User: The target is an HTH arsR-type domain-containing protein.

Target sequence: MAGKASLGSAFRRAVGEPVLPHGDPRPPGVSVLLNERRRRVFLTVLDRPGIHLRELSRSLDVPLQSLSWHVEILKRAGLVHSLRIGKFAALSVPGQAELETLRDLALLDIVKNAAIIKVLKSRARSRSQVSGDLRIYPQALDPSLRVLFTRGLITRDPTRIEFEIGPRMREIVDEFIGSIAEREAALLDLLSRDGLQPAITGRDGMKLEIEVNGTRKRLRIHAQIVPHVIRVLAK

Starting minibinder: MSKKKFSKKVKSNYEEIKRILRSKGASPIAKSIAIAAIARAAGISFDELDDLMDALFDLLDEDDPNSPLRIEFDDDDDDE

Backbone model:
Amino acid sequence: MAGKASLGSAFRRAVGEPVLPHGDPRPPGVSVLLNERRRRVFLTVLDRPGIHLRELSRSLDVPLQSLSWHVEILKRAGLVHSLRIGKFAALSVPGQAELETLRDLALLDIVKNAAIIKVLKSRARSRSQVSGDLRIYPQALDPSLRVLFTRGLITRDPTRIEFEIGPRMREIVDEFIGSIAEREAALLDLLSRDGLQPAITGRDGMKLEIEVNGTRKRLRIHAQIVPHVIRVLAK
Amino acid sequence: MSKKKFSKKVKSNYEEIKRILRSKGASPIAKSIAIAAIARAAGISFDELDDLMDALFDLLDEDDPNSPLRIEFDDDDDDE
């Protein structure tokens, strides 16, 4: 009965359950989102699952030390978890995606990888055409092209000259676009912990306006249910 | 930037919290544990600690030397 352990199982065991330090005041669960800076962090992770801590710091213009403080509180509240991918912590909202999809989304959040995908979205291109379009030497592209190819996010035509968007990318896009209602429900379930009562109070395209009742102050959340990279690819 | 006044409990522990935050050898997790322990022992509420930490991070942002941030404390404990 010995099967291969999935990568998702290995990650969960590696990060373990959160440990509440001795003497640490236990933060309220979902109500930690009342802090405006921390709410921005949560919503950015929701919009960019797999984002690395350093890129999150740069994106929000929040010093890394301040960001780490807020992320730790979000992790203890069960609103964010971290996964080690390579040398870096990648962040996601619990239940947003399976581990292998999170790994692919993390790869797609890397600037060079995103740039490659953007130029390949419109049509297939050779290595040298991608090099010219991005103004990046071909040798500097090779590690990115290899990892994207290995994951099936890009593929080659039969002649091995041109790259194009791969079948794994289409699977991810279709999964997210085809499950929007389920993802809305999952976010509402996440926000309903601690006896709180989230309700959708408005919609603007794929963005939800959610009011969370039961907190000591008004808590409104404007959330993107479909990650940024998927919205770009689905156009 | 909100004009927050911090309690005497915060004033009494401010330099220690600031020193921990500035230390070079401790991880962010270790710092958060130590600061939370100080706040608990001092009776500093989560909301007040939360506001203090945001203010401290703004004060310690070396990329903005013109930051208007100053930490103010409630003078009621000083018999004003």
């Amino acid at each position: 009965m010995a099967g291969k352990a999935s990568l998702g199982s290995a990650f969960r065991r590696a990060v373990g359950e959160p440990v509440l330090p001795h003497g640490d005041p236990r933060p309220p669960g979902v109500s930690v989102l009342l802090n405006e800076r921390r709410r921005r962090v949560f919503l950015t992770v929701l919009d960019r699952p797999g984002i690395h801590l350093r890129e999150l710091s740069r994106s929000l213009d929040v010093p890394l030390q301040s960001l780490s403080w807020h992320v730790e509180i979000l992790k203890r509240a069960g609103l964010v978890h971290s996964l080690r991918i390579g040398k870096f912590a990648a962040l996601s909202v619990p239940g947003q995606a399976e581990l292998e999809t999170l790994r692919d989304l993390a790869l797609l959040d890397i600037v060079k990888n995103a740039a490659i995908i953007k130029v390949l979205k419109s049509r297939a291109r050779s290595r040298s055409q991608v090099s010219g379009d991005l103004r990046i030497y071909p040798q500097a592209l090779d590690p990115s092209l290899r990892v994207l190819f290995t994951r099936g996010l890009i593929t080659r035509d039969p002649t091995r000259i041109e790259f194009e968007i791969g079948p794994r990318m289409r699977e991810i896009v279709d999964e997210f676009i085809g499950s929007i209602a389920e993802r809305e429900a999952a976010l509402l379930d996440l926000l309903s912990r601690d006896g709180l009562q989230p309700a959708i109070t408005g919609r603007d395209g794929m963005k939800l306006e959610i009011e969370v009742n039961g907190t000591r102050k008004r808590l409104r959340i404007h959330a993107q249910i479909v990650p940024h990279v998927i919205r770009v690819l689905a156009k | 930037m909100s004009k927050k006044k911090f309690s005497k409990k915060v004033k009494s522990n401010y330099e220690e919290i600031k020193r921990i935050l500035r230390s070079k050898g401790a991880s962010p997790i270790a710092k958060s544990i130590a600061i939370a322990a100080i706040a608990r022992a001092a009776g500093i509420s989560f909301d007040e600690l939360d506001d203090l930490m945001d203010a401290l991070f703004d004060l310690l942002d070396e990329d903005d030397p013109n930051s208007p941030l100053r930490i103010e404390f409630d003078d009621d404990d000083d018999d004003e």

Expert: Every structure and binding outcome here is computed, not measured.

User: Binder Lys31 only grazes target Gln65. If Lys31→Pro were made, would binding suffer?

Expert: Yes, predicted binding suffers, so the starting design remains the current lead. Pro31 makes no consistent target contact, and the binder shifts. Proline lacks a backbone amide hydrogen and probably disturbs helix 2, where it sits.

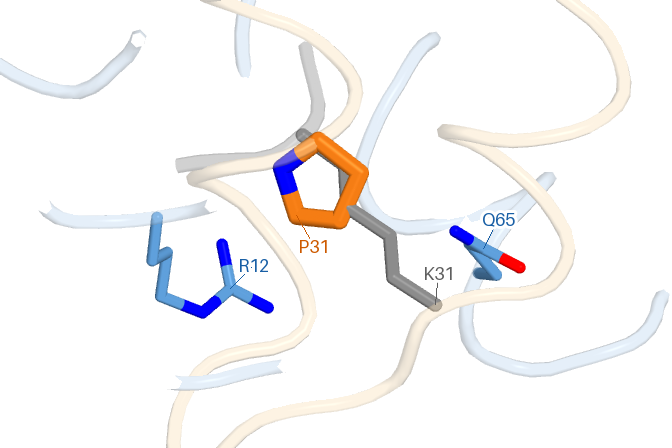
Lys31→Pro near target Arg12 and Gln65, with the old binder overlaid on the new pose, the old side chain gray, the new one orange and target residues blue. Dashes in these pictures mark polar contacts in a single prediction; the text counts only contacts that most of the models share.

User: Binder Phe57, in helix 3, rests against target Gln65, Ser66 and Trp69. Would the Phe57→Leu variant bind less well than the current lead?

Expert: Yes, less well in the prediction. Leucine reaches the same three residues, but the pose moves and binder Asp54 stops packing against target Arg37. The smaller side chain may fill this space less fully than the ring.

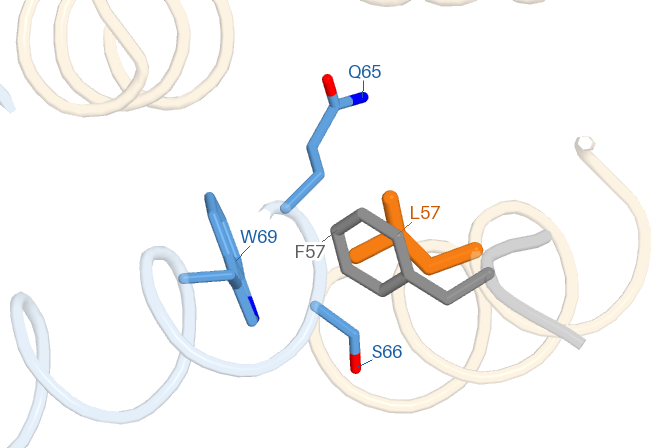
Phe57→Leu beside target Gln65, Ser66 and Trp69.

User: Binder Ser32, in helix 2, touches target Trp69. Does Ser32→Tyr improve or worsen binding?

Expert: It improves predicted binding, and this variant becomes the current lead. In an adjusted pose, Tyr32 keeps target Trp69 and adds Glu72, Ile73 and Arg76. Its large ring likely covers a stretch of target helix that serine is too short to span.

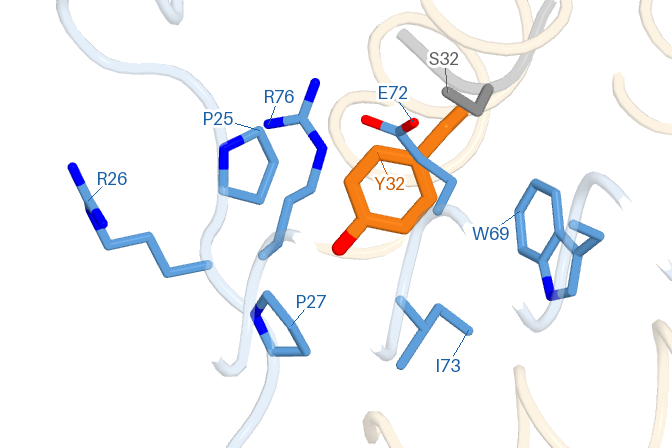
Ser32→Tyr among target Pro25, Trp69, Glu72, Ile73 and Arg76.

User: Binder Phe46, in helix 3, now nestles against target Pro27, Pro28, Val32 and Ile73. Does binding get worse or better with Phe46→Tyr?

Expert: Worse, the prediction says. Tyr46 retains only target Pro28, the pose shifts, and binder Asp50 loses its hydrogen bond to target Asn35. This nonpolar patch probably has trouble accommodating the added hydroxyl.

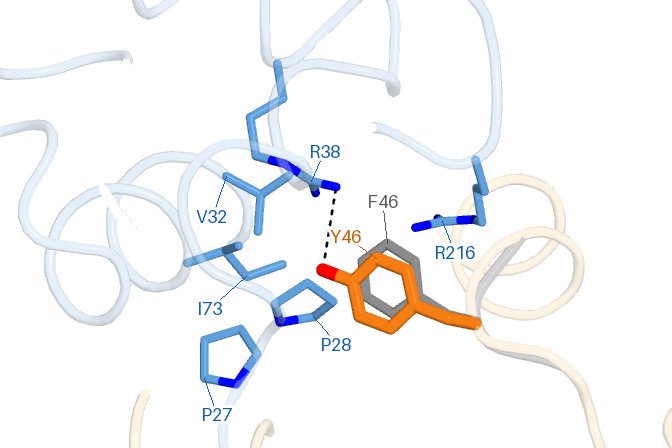
Phe46→Tyr near target Pro27, Pro28, Val32 and Ile73, with the old binder overlaid on the new pose.

User: Binder Tyr32 lies across target Trp69, Glu72, Ile73 and Arg76. Is Tyr32→Leu worth pursuing?

Expert: No, it is predicted to bind worse. The binder moves, and leucine keeps the first three contacts but misses target Arg76. Hydrophobic character alone seems unable to replace tyrosine's reach.

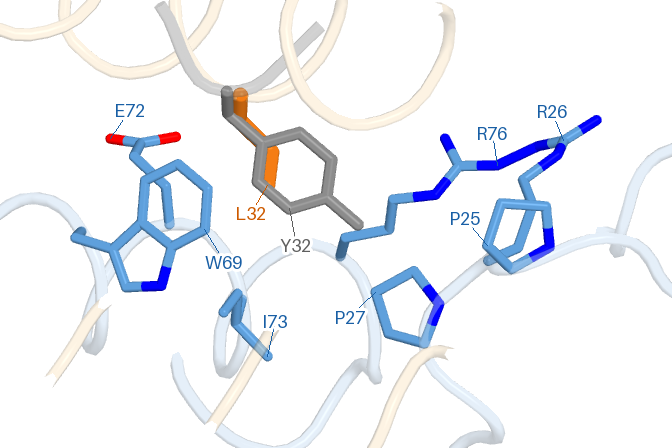
Tyr32→Leu with target Trp69, Glu72, Ile73 and Arg76.

User: Binder Asp50, in helix 3, touches and hydrogen-bonds to target Asn35 and forms a salt bridge with target Arg38. Describe the predicted consequence of Asp50→Glu.

Expert: Decline, and a large one. Glu50 keeps the salt bridge but loses target Asn35, and the binder adopts a different pose. Since the charge is unchanged, the extra methylene probably spoils the spacing needed to engage both partners.

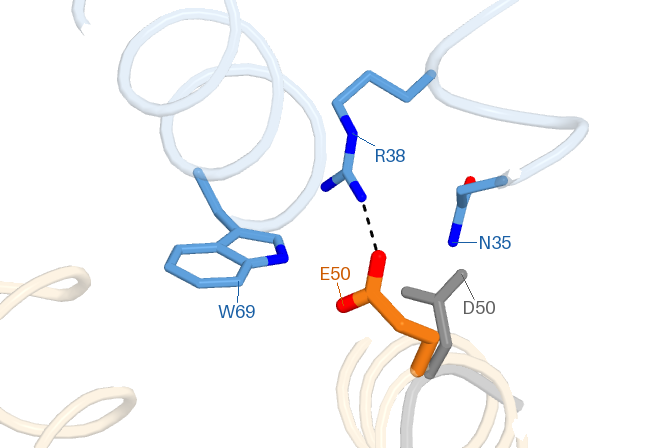
Asp50→Glu near target Asn35, Arg38 and Trp69, with the old binder superimposed on the new pose.

User: If binder Tyr32, which spans target Trp69, Glu72, Ile73 and Arg76, underwent Tyr32→Gln, would binding suffer?

Expert: Yes, modelled binding suffers. In a shifted pose, glutamine touches target Trp69 and hydrogen-bonds to its backbone and to Arg76, but gives up Glu72 and Ile73. The new polar bonds apparently do not repay the lost ring packing.

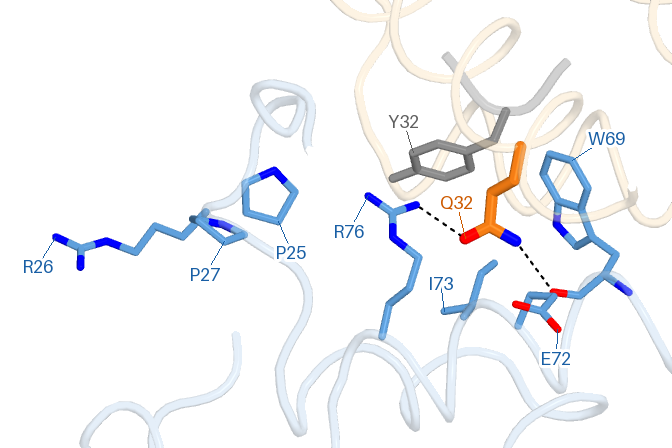
Tyr32→Gln beside target Trp69, Glu72, Ile73 and Arg76.

User: Binder Asp47, in helix 3, forms a salt bridge with target Arg216. Would Asp47→Glu bind less well than the current lead?

Expert: No, it is expected to bind about as well, and Asp47 stays. With some movement of the binder, Glu47 leans on that arginine without the salt bridge. This suggests the charge pairing with that target loop is dispensable.

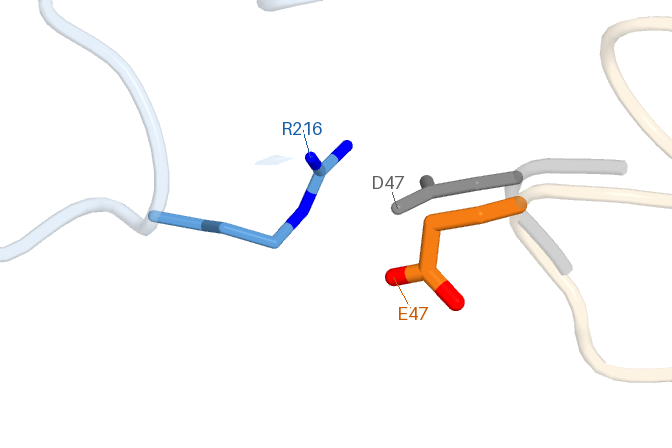
Asp47→Glu next to target Arg216.

User: Binder Ile33, in helix 2, sits against target Arg76. Can you tell me whether Ile33→Leu improves or worsens binding?

Expert: Neither; it looks neutral in the prediction and is not carried forward. The pose shifts and leucine only brushes that arginine, so close packing here probably contributes little.

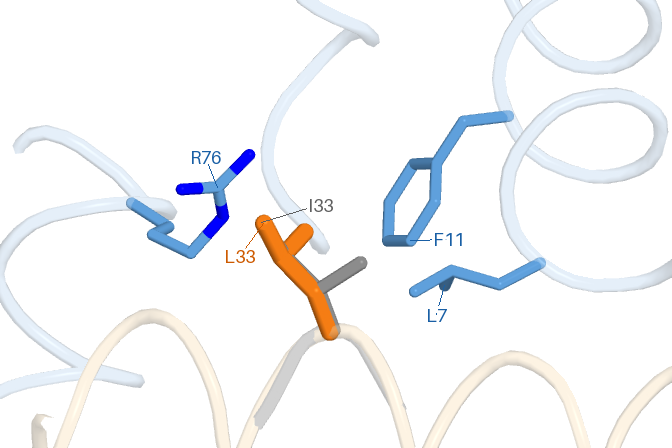
Ile33→Leu near target Leu7, Phe11 and Arg76, with the old binder overlaid on the new pose.

User: Binder Ile29, also in helix 2, contacts target Glu72. Does binding get worse or better with Ile29→Leu?

Expert: Neither, by the prediction, so the current lead stands. Leucine keeps the same contact, and these equally sized nonpolar side chains likely offer the glutamate much the same surface.

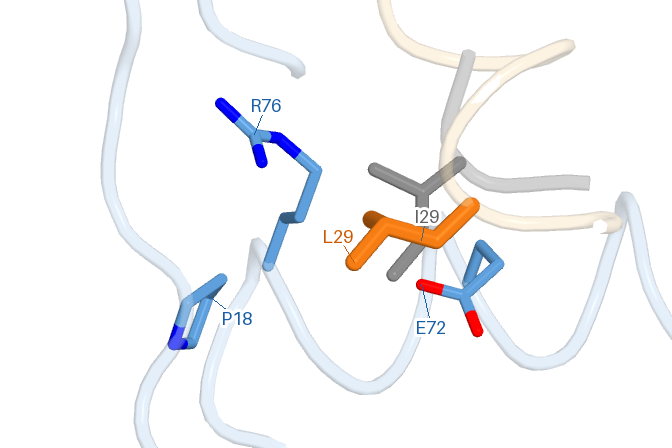
Ile29→Leu with target Pro18, Glu72 and Arg76.

User: Binder Asp54, in helix 3, hydrogen-bonds to target Asn35 and His70 and lies against target Arg37 in a salt bridge. Is Asp54→Phe worth pursuing?

Expert: No, its computed binding is far worse. Phe54 merely skims target Arg37, and the pose moves. Binder Asp50 also stops packing against target Asn35, and binder Asp58 loses its salt bridge to target Arg37. A bulky, uncharged ring cannot replace the carboxylate's bonds and appears to unsettle the surrounding polar network.

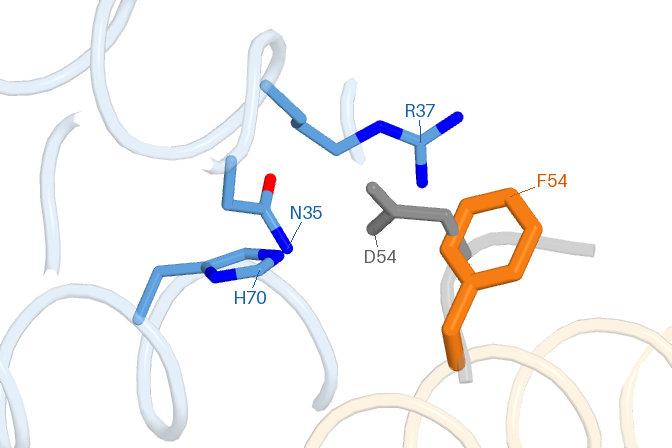
Asp54→Phe among target Asn35, Arg37 and His70.

User: Tyr32→Lys replaces the binder ring that covers target Trp69, Glu72, Ile73 and Arg76. What is the predicted consequence?

Expert: Decline, a steep one. Lysine holds only target Trp69 and Glu72, and as the pose shifts, binder Pro28 leaves target Ser68. Besides lacking the ring's surface, lysine may bring an unfavorable positive charge near target Arg76.

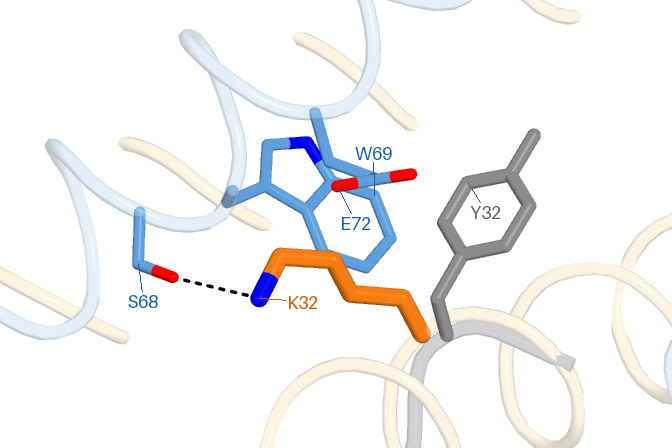
Tyr32→Lys near target Ser68, Trp69 and Glu72, with the old binder superimposed on the new pose.

User: In the current lead, binder Lys31 makes only glancing contact with target Gln65 and Trp69. Would binding suffer with Lys31→Val?

Expert: Yes, predicted binding suffers badly, and the variant cannot be placed reliably on the target. Such light contacts do not explain the loss. Valine and proline both suit helices less well than lysine, so this position may matter for the shape of helix 2.

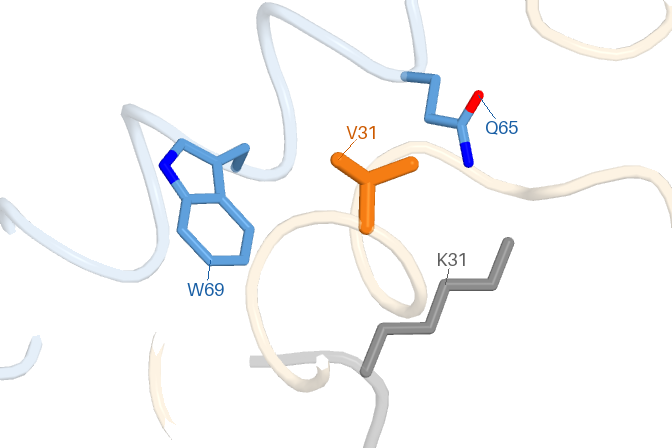
Lys31→Val near target Gln65 and Trp69, with the variant overlaid on the earlier design's pose.

User: Phe57→Ser removes the binder ring that meets target Gln65, Ser66 and Trp69. Would this variant bind less well than the current lead?

Expert: Yes, far less well as modelled. Serine trades that packing for a hydrogen bond to target Arg37. In the shifted pose, binder Leu49 meets target Trp69, while binder Asp61 parts from target Pro63. Together with the milder loss for leucine, this points to a need for nonpolar bulk.

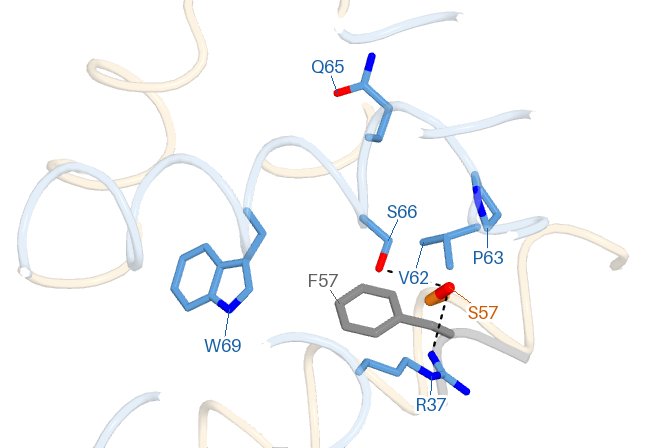
Phe57→Ser with target Arg37, Pro63, Gln65, Ser66 and Trp69.

User: Binder Ile35, in helix 2, presses against target Trp69. Does Ile35→Asp improve or worsen binding?

Expert: It greatly worsens predicted binding. No dependable bound arrangement emerges, so the new contacts are unknown. Burying a charge against the tryptophan ring is probably costly, and aspartate may also weaken the helix.

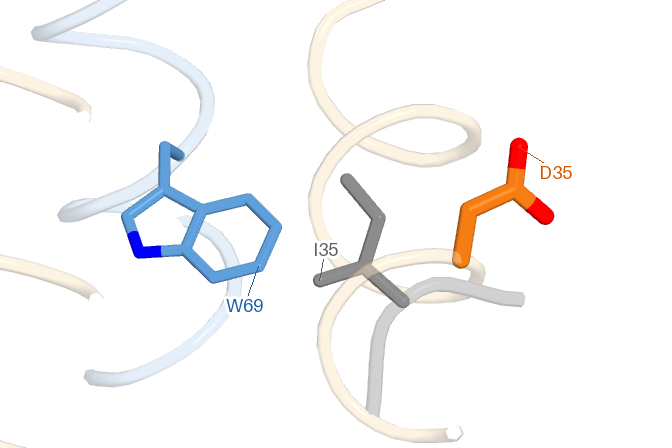
Ile35→Asp beside target Trp69, with the variant overlaid on the earlier design's pose.

User: Binder Ile29 still rests on target Glu72. Does binding get worse or better with Ile29→Ala?

Expert: Better, according to the prediction, making Ser32→Tyr + Ile29→Ala the current lead. Alanine only lightly touches target Glu72 and Arg76, so the contacts offer no clear explanation. It may help by favoring the helix or by removing nonpolar bulk, which leucine retains, from beside charged residues.

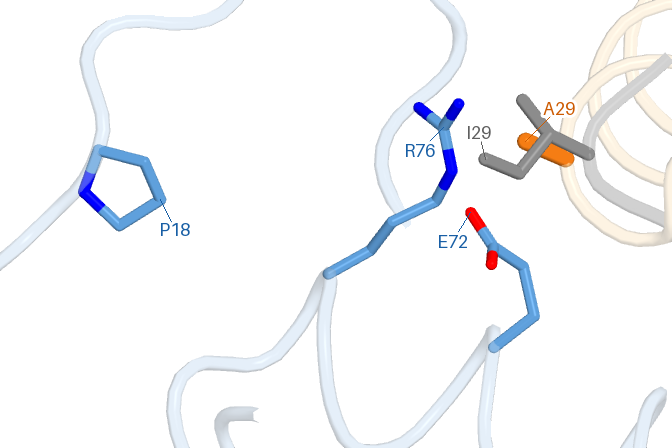
Ile29→Ala near target Pro18, Glu72 and Arg76.

User: Binder Tyr32 now reaches target Pro25 as well as Trp69, Glu72, Ile73 and Arg76. Is Tyr32→Met worth pursuing?

Expert: No, it is expected to bind worse. Methionine keeps target Trp69, Glu72 and Ile73 but loses Pro25 and Arg76, and binder Ile33 also comes off that arginine. A flexible chain seems a poor stand-in for the broad, rigid ring.

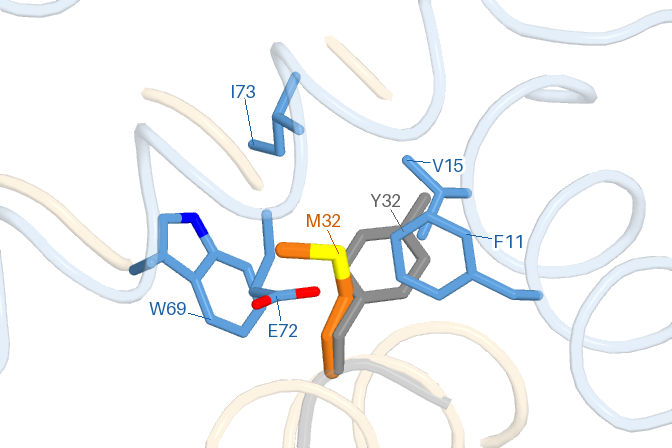
Tyr32→Met near target Trp69, Glu72 and Ile73, with the old binder overlaid on the new pose.

User: Binder Met53, in helix 3, lies against target Trp69. Describe the predicted binding consequence of Met53→Val.

Expert: None. The two are about level, and Met53 stays. Valine still contacts target Trp69, while binder Leu21, in helix 1, gains contact with that ring and loses its backbone hydrogen bond to target Gln65. These changes may roughly cancel.

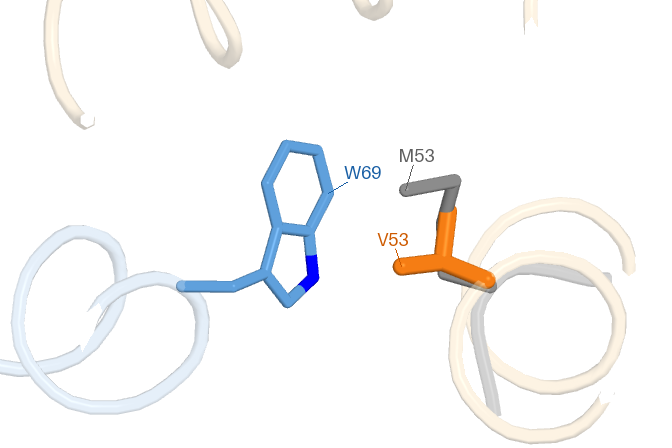
Met53→Val beside target Trp69.

User: Which design is best overall?

Expert: The Ser32→Tyr + Ile29→Ala variant, which is predicted to bind far better than the start and has a confidently modelled interface.

Final sequence: MSKKKFSKKVKSNYEEIKRILRSKGASPAAKYIAIAAIARAAGISFDELDDLMDALFDLLDEDDPNSPLRIEFDDDDDDE

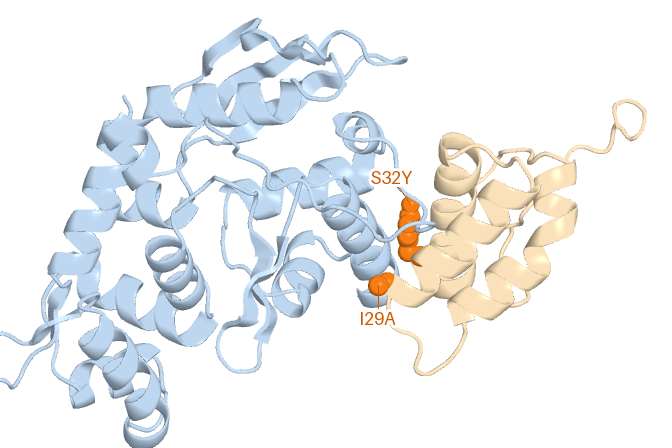
The whole final complex, with the target pale blue, the binder pale orange and the substituted binder side chains, Ala29 and Tyr32, as orange spheres.

User: What does this target want from a binder?

Expert: The predictions favor nonpolar packing around target Trp69, supplied by binder Tyr32, Ile35, Met53 and Phe57. Binder positions 32 and 57 do best with aromatic rings, while 53 also accepts valine. Binder Phe46 suits the neighboring patch of target Pro27, Pro28, Val32 and Ile73.

They also favor short acidic side chains at binder positions 50 and 54, which between them engage target Asn35, Arg37, Arg38 and His70, with binder Asp58 adding a salt bridge. Elsewhere on the binder, position 29 prefers small alanine, and 33 and 47 tolerate conservative substitutions.

The binder changes to avoid, on these predictions, are losing the ring at 32 or 57, especially to lysine and serine respectively, placing an acid at 35, adding a hydroxyl at 46, lengthening Asp50, and putting a nonpolar ring at 54. Proline or valine in place of binder Lys31 is also disfavored, even though that lysine hardly meets the target.